Interviewer: The site on our target, a DUF4440 domain-containing protein from Pseudomonadota, mixes oily side chains with acidic and basic ones. How does a binder cover the greasy parts while giving the charges suitable partners?

The target sequence is: MTADEQALVDAEAAFNRAMISNDPAKIRECISADWVLVTPERGPIPGAAVLDAIAGGTLVHDTMTKQSRVVRVFGTTGFVTGRGQNTGWFRGQPIGADEWITDIYRRADGRWLCELTHLTPAVTPDDKA

The starting minibinder, of 90 residues, is: MIRVRTQDEMLEAFKRAVEEEDVDPDDFEPYGGMGFQLPDGTVVLLEPPGYDEMRGEGLRYEEKPFGRLFMYMFIEKASEYAERKRRRAQ

This is the structural model for those sequences.
């Protein structure tokens, strides 16, 4: 694994920890100002709306795991694709997901910042991808 | 009670309440697994065109695609409402 690939893996881990913290300031350290979340149900959701939901307690993360499967770097752009499970609450109702997650990053000023997160529902336990 | 037949119609009912009638999304309540209730008591309910289609075979309520559509729709529109409210306060 190259130094750039390791830095990207480290950025992905930091982003995961920031999400578990439910602290918008920590999450902002991991993302670009125009970060977008792409969902299978609604398509693109502005990152600011996601952060507002976390700040207000509408969306609360409990557990979040990711296992990275694909890491690629192309100069100052890269992505991490992995499978992850998460639990939490939406307006006090328990929620959960098992997803394939692609995070696309850009490096600026020595930092990898996430520009886009793309979610695809994962298949059941026999999924080998 | 407002009965709608598709997810798109449900989304439009949500949008109208928030954007045209200035309802605060925080005042919406879930109604069963297939709808929501406005603060004036009006229920918007997705009528099942077919039982299996509505239930999503083998899925729990919180895992149904409809429920996640509402969640993401709510997150997006609540943020827009909060921004509009801040602008009016200036």
């Amino acid at each position: 694994m190259t130094a750039d690939e390791q830095a990207l893996v480290d950025a992905e881990a930091a982003f995961n920890r920031a999400m578990i913290s439910n602290d918008p300031a920590k999450i902002r350290e991991c993302i670009s100002a125009d970060w977008v979340l792409v969902t299978p149900e609604r398509g693109p959701i502005p990152g600011a709306a996601v952060l507002d939901a976390i700040a207000g307690g509408t969306l609360v993360h409990d557990t979040m795991t990711k296992q990275s499967r694909v890491v690629r770097v192309f100069g100052t752009t890269g992505f991490v694709t992995g499978r992850g499970q998460n639990t939490g609450w939406f307006r006090g109702q328990p929620i959960g997901a098992d997803e394939w997650i692609t995070d696309i990053y850009r490096r600026a000023d020595g930092r990898w910042l996430c520009e886009l997160t793309h979610l695809t529902p994962a298949v059941t336990p026999d999924d080998k991808a | 009670m407002i009965r709608v037949r598709t997810q798109d119609e449900m989304l439009e009912a949500f949008k109208r309440a928030v954007e045209e009638e200035d309802v605060d999304p925080d005042d919406f309540e879930p109604y069963g697994g297939m709808g929501f209730q406005l603060p004036d008591g009006t229920v918007v309910l997705l009528e099942p065109p077919g039982y299996d289609e509505m239930r999503g075979e083998g899925l729990r309520y919180e895992e149904k695609p409809f429920g996640r559509l509402f969640m993401y729709m709510f997150i997006e529109k609540a943020s827009e409402y909060a921004e509009r409210k801040r602008r009016r306060a200036q």

Designer: Mostly with its second helix. Binder F70, M71 and F74 gather around target F90, while binder Y72 lies against target T39, E41, R42 and I45. Binder R68 forms salt bridges with target E41 and E99, and binder E76 forms one with target R42. All the structures and binding effects here are computed, and it would take experiments to confirm them.

Interviewer: What does F28I do, in a binder loop?

Designer: It is predicted to bind more tightly and becomes the running best. Phenylalanine and isoleucine both make a backbone hydrogen bond to target R91, so the contacts don't explain the advantage of the smaller, branched side chain.

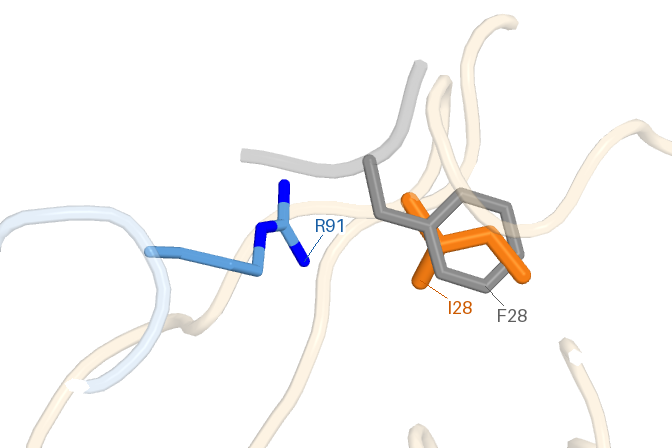
F28I beside target R91, with the old side chain gray, the new one orange and target residues blue. In every panel, a dashed line is a polar contact in that particular model; the text counts only contacts that most of the models share.

Interviewer: And Q7F+R68Q, in the first and second helices?

Designer: Computed binding goes down sharply. Binder Q7 normally hydrogen-bonds to the backbone of target E41, and R68 pairs with target E41 and E99. The variant has no reliable placement. Phenylalanine cannot supply that hydrogen bond and glutamine lacks the charge, so either loss could be responsible.

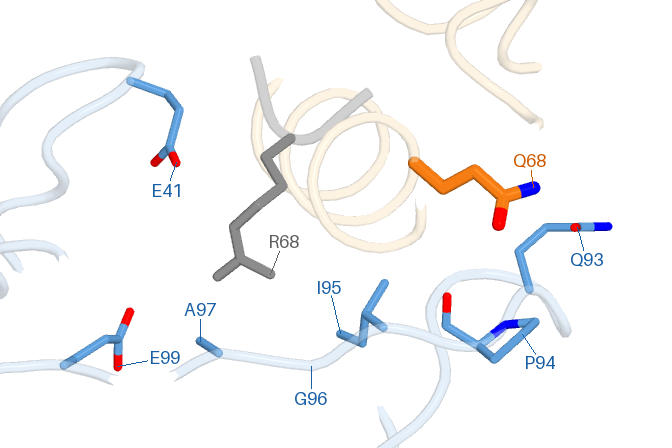
R68Q laid onto the earlier pose, near target E41, G96 and E99.

Interviewer: How about Q7N+G58R?

Designer: Computed binding goes up, and both changes are carried forward. Asparagine keeps the hydrogen bond to the backbone of target E41 with a shorter amide. Binder position 58, in the second helix, has no lasting target contact either way. Arginine may steady the helix better than glycine, but neither change is isolated.

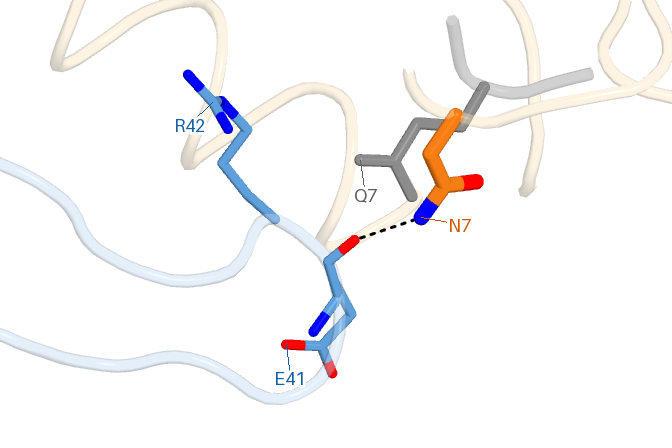
Q7N beside target E41 and R42.

Interviewer: What happens with P25Q+M73E?

Designer: That variant is predicted to bind far more weakly. In the running best, loop residue P25 only grazes target R91, and helical M73 only grazes target R42. Such light contacts don't explain why the variant finds no dependable fit. The changes might disturb the binder's own structure.

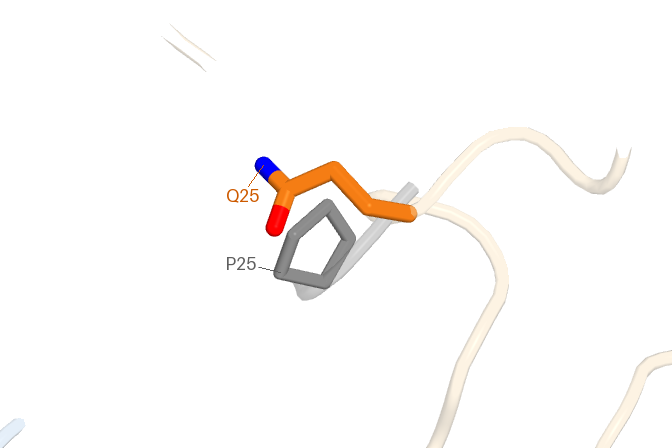
P25Q laid onto the earlier pose, with no target residue near enough to draw.

Interviewer: Suppose the second helix takes two aspartates, M71D+E76D.

Designer: Computed binding drops steeply, leaving the bound arrangement uncertain. M71D puts a charge where methionine rests against target F90. E76D shortens the acid that pairs with target R42 and lies against I45 and P46. Burying a charge and losing reach are both plausible costs, and aspartate also suits helices poorly.

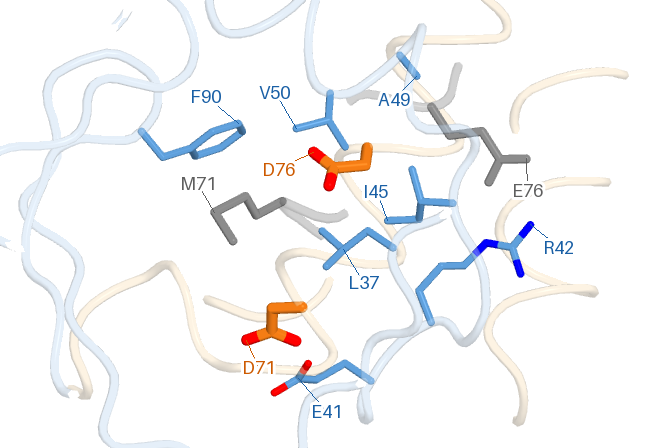
M71D+E76D laid onto the earlier pose, near target R42, I45 and F90.

Interviewer: And F70Y+M71Q, in the same helix?

Designer: The prediction is much weaker binding, with no well-defined complex. Both original residues sit against target F90. Tyrosine adds a hydroxyl and glutamine brings an amide, so I infer that this patch dislikes added polarity, though I can't say at which position.

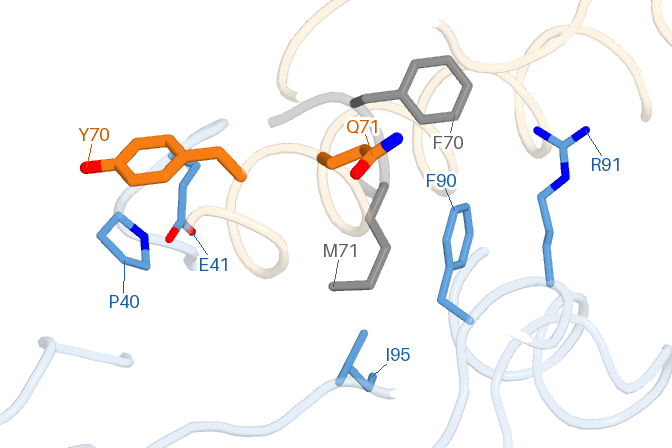
F70Y+M71Q laid onto the earlier pose, near target F90, R91 and I95.

Interviewer: What about exchanging rings, with F70H+Y72F?

Designer: Again, computed binding falls a long way. Histidine makes the ring facing target F90 smaller and more polar, while Y72F removes the hydroxyl from the ring lying along target T39, E41, R42 and I45. The new contacts are too uncertain to read, but keeping both positions aromatic is apparently not enough.

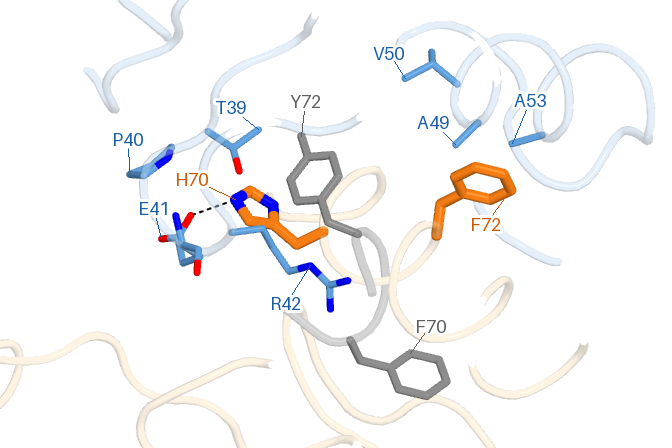
F70H+Y72F with target T39, E41, R42 and their neighbors.

Interviewer: E29R reverses a charge in the binder's second strand. What follows?

Designer: It is predicted to bind much more weakly. Binder E29 forms a salt bridge with target R91, and with arginine there the binder has no trustworthy position on the target. Repulsion between the two arginines is a reasonable inference from this single change.

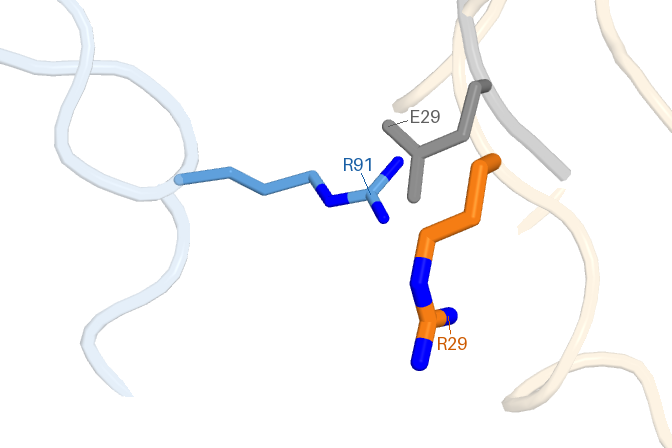
E29R laid onto the earlier pose, beside target R91.

Interviewer: How does L11K+D26F fare?

Designer: Computed binding is about level, so the running best stays. In the first helix, lysine leans on target R42 as leucine does, despite their like charges, and binder K77 also comes near that arginine. Loop position 26 keeps its backbone hydrogen bond to target R91, which may be why it accepts such a different side chain.

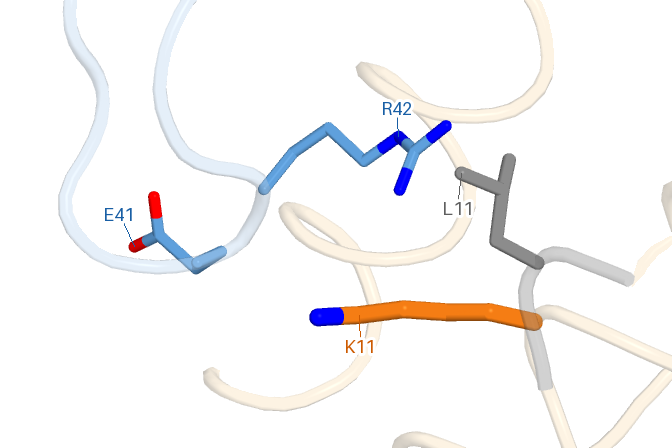
L11K beside target E41 and R42.

Interviewer: What is the result of M71F+S79D, both in the second helix?

Designer: A large fall in computed binding, with no clear docking arrangement. A rigid ring replaces the flexible methionine against target F90. Binder S79 touches target A49 and hydrogen-bonds to D52, so aspartate there would set acid beside acid. Crowding, repulsion or both could account for it.

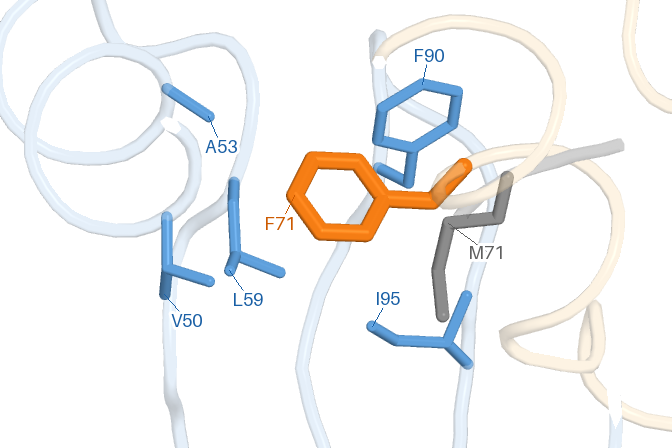
M71F among target V50, A53, L59, F90 and I95.

Interviewer: And F74Y+S79A, along that helix?

Designer: This pair is predicted to bind more weakly. Tyrosine keeps phenylalanine's contacts with target T58, F90 and R91. Alanine still touches target A49 but loses the contact and hydrogen bond with D52. That loss is the visible suspect, although the added hydroxyl at binder position 74 may also cost something.

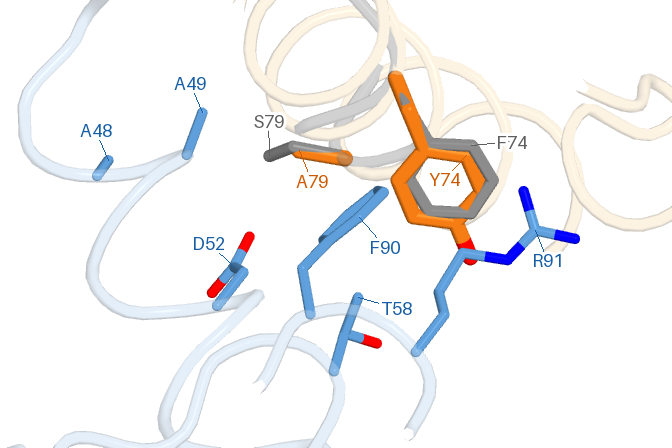
F74Y+S79A with target A49, D52, T58, F90 and R91.

Interviewer: What do the larger side chains of M71W+I75F do?

Designer: They send computed binding far down, and the complex becomes ill defined. In the running best, M71 meets target F90, and I75, a helical turn away, fits against target A49 and A53. The replacements are still hydrophobic, so I suspect there is too little room for one or both rings.

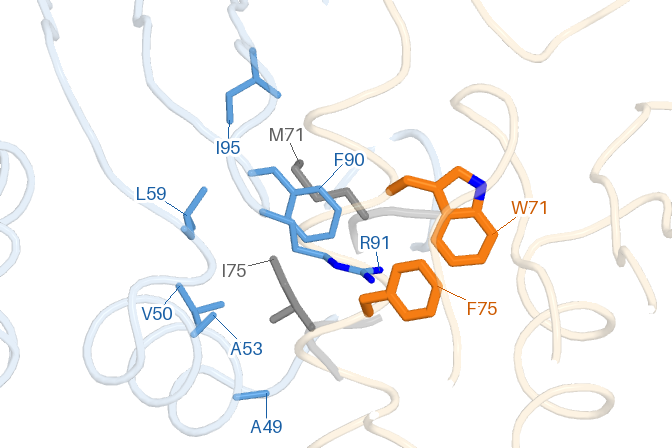
M71W+I75F laid onto the earlier pose, near target A49, A53 and F90.

Interviewer: What about P65R+G67Q, earlier in that helix?

Designer: It is predicted to bind far more tightly and becomes the running best. Neither original residue holds a target contact. Now Q67 hydrogen-bonds to the backbone of target P94, R65 brushes target P40 and E41, and binder Y61 settles against target T124 and P125. Proline and glycine both tend to destabilize helices, so a better-formed helix may contribute alongside the new contacts. The credit belongs to the pair.

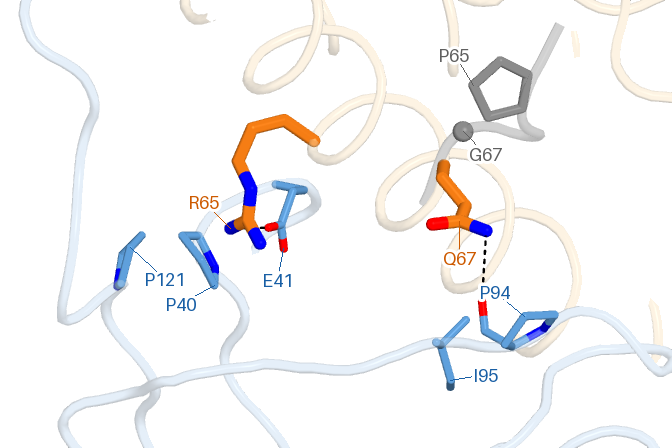
P65R+G67Q near target P40, E41 and P94, with the old binder laid onto the new pose.

Interviewer: From there, what does Y61W+Q67W give?

Designer: Computed binding goes down. W61 loses tyrosine's contacts with target T124 and P125, and W67 trades the hydrogen bond to target P94 for contact with F90 and Q93. The binder shifts: its P30 meets target Q93 and its K64 meets P94 and I95, but its N7 lets go of target E41, and its L11 and L69 leave R42. The gains seem not to repay the losses.

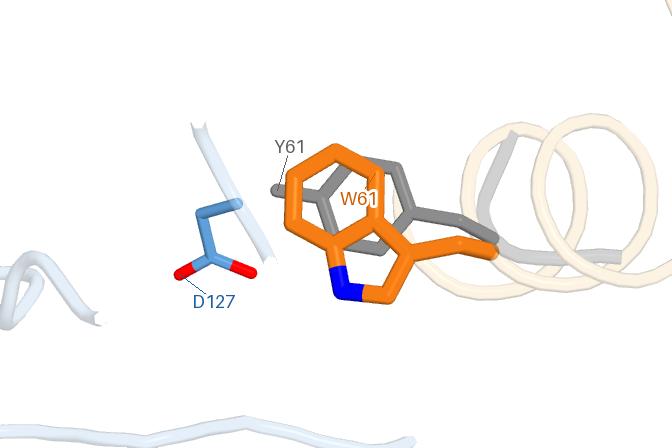
Y61W near target D127, with the old binder laid onto the new pose.

Interviewer: How does E29W+E57R compare?

Designer: It is predicted to bind about as tightly, and isn't kept. Tryptophan replaces the salt bridge to target R91 with packing against it. In the second helix, position 57 skims target P125, and as arginine also D127. So the salt bridge looks replaceable, which suggests that the trouble with E29R is its positive charge.

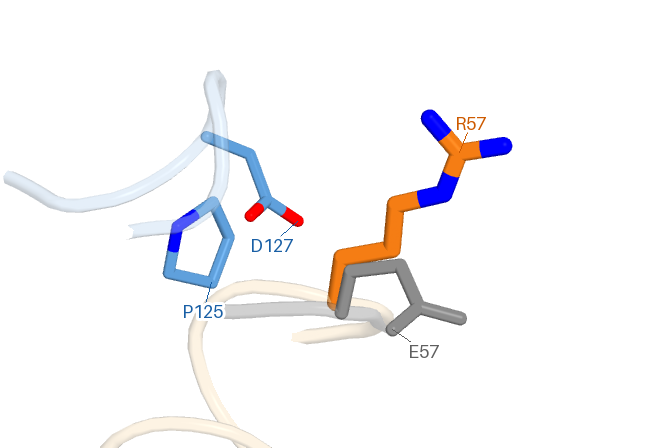
E57R near target P125 and D127.

Interviewer: And L11K+E29D?

Designer: Computed binding hardly moves, and the running best stands. The shorter acid still pairs with target R91. Lysine again lies against target R42 despite the like charge, perhaps because its hydrocarbon stem can stand in for leucine.

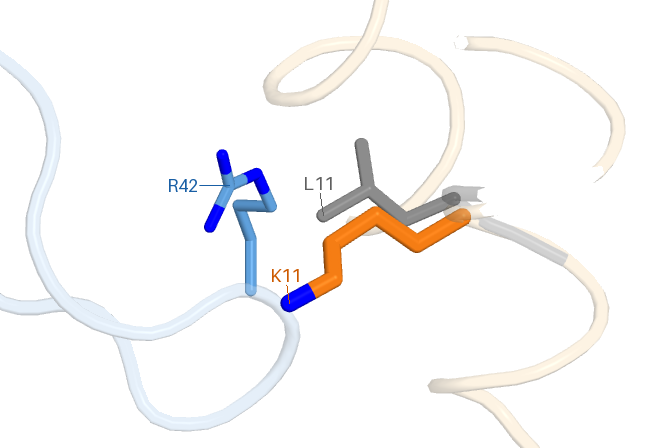
L11K beside target R42.

Interviewer: What comes of D26H+L69W?

Designer: Predicted binding is essentially unchanged, so neither change is adopted. Histidine keeps the backbone hydrogen bond to target R91, and tryptophan, in the second helix, covers target E41 and R42 as leucine does. Binder M73 and the like-charged K77 approach R42, while binder N7, L11 and F70 lose their contacts with target E41, R42 and F90, respectively. These effects may roughly cancel.

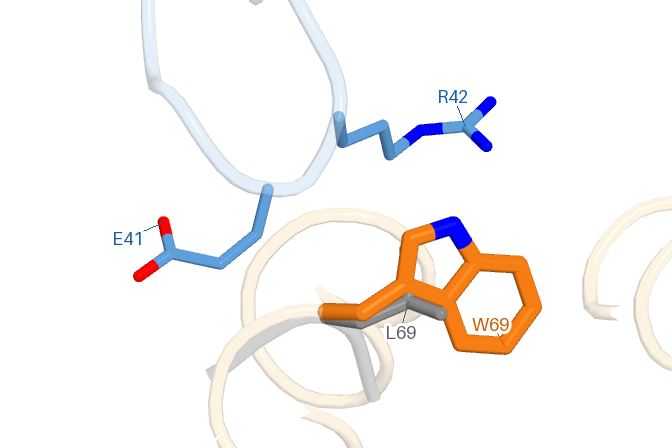
L69W beside target E41 and R42.

Interviewer: Which design comes out best overall?

Designer: The one carrying F28I+Q7N+G58R+P65R+G67Q. It is predicted to bind far more tightly than the start, with a confidently modelled interface.

Its sequence is: MIRVRTNDEMLEAFKRAVEEEDVDPDDIEPYGGMGFQLPDGTVVLLEPPGYDEMRGERLRYEEKRFQRLFMYMFIEKASEYAERKRRRAQ

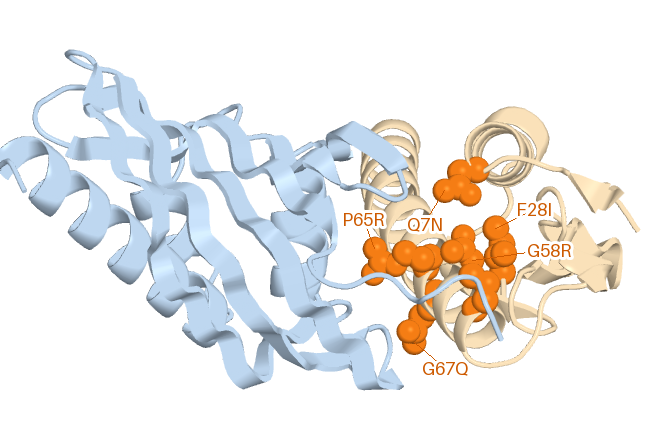
The whole final complex, with the target pale blue, the binder pale orange and side chains that differ from the start as orange spheres.

Interviewer: So what does this target want from a binder?

Designer: The predictions favor a helix with closely fitted hydrophobic side chains: F70, M71 and F74 around target F90, Y72 along target T39, E41, R42 and I45, and I75 against target A49 and A53. Around these, they favor complementary charges, with R68 facing target E41 and E99, and E76 facing target R42. Neutral polar residues supply hydrogen bonds, from N7 and Q67 to the target backbone and from S79 to target D52, while Y61 extends the interface to target T124 and P125. Binder positions 11, 26 and 69 look more forgiving, and position 29 accepts either acid or tryptophan.

They disfavor arginine at binder position 29, opposite target R91, and the proline and glycine pair at 65 and 67. They also argue against extra polarity or bulk in the hydrophobic center, where every variant that replaces M71 is predicted to bind far more weakly. Most changes come in pairs, so these preferences are firmer for each patch than for any single residue.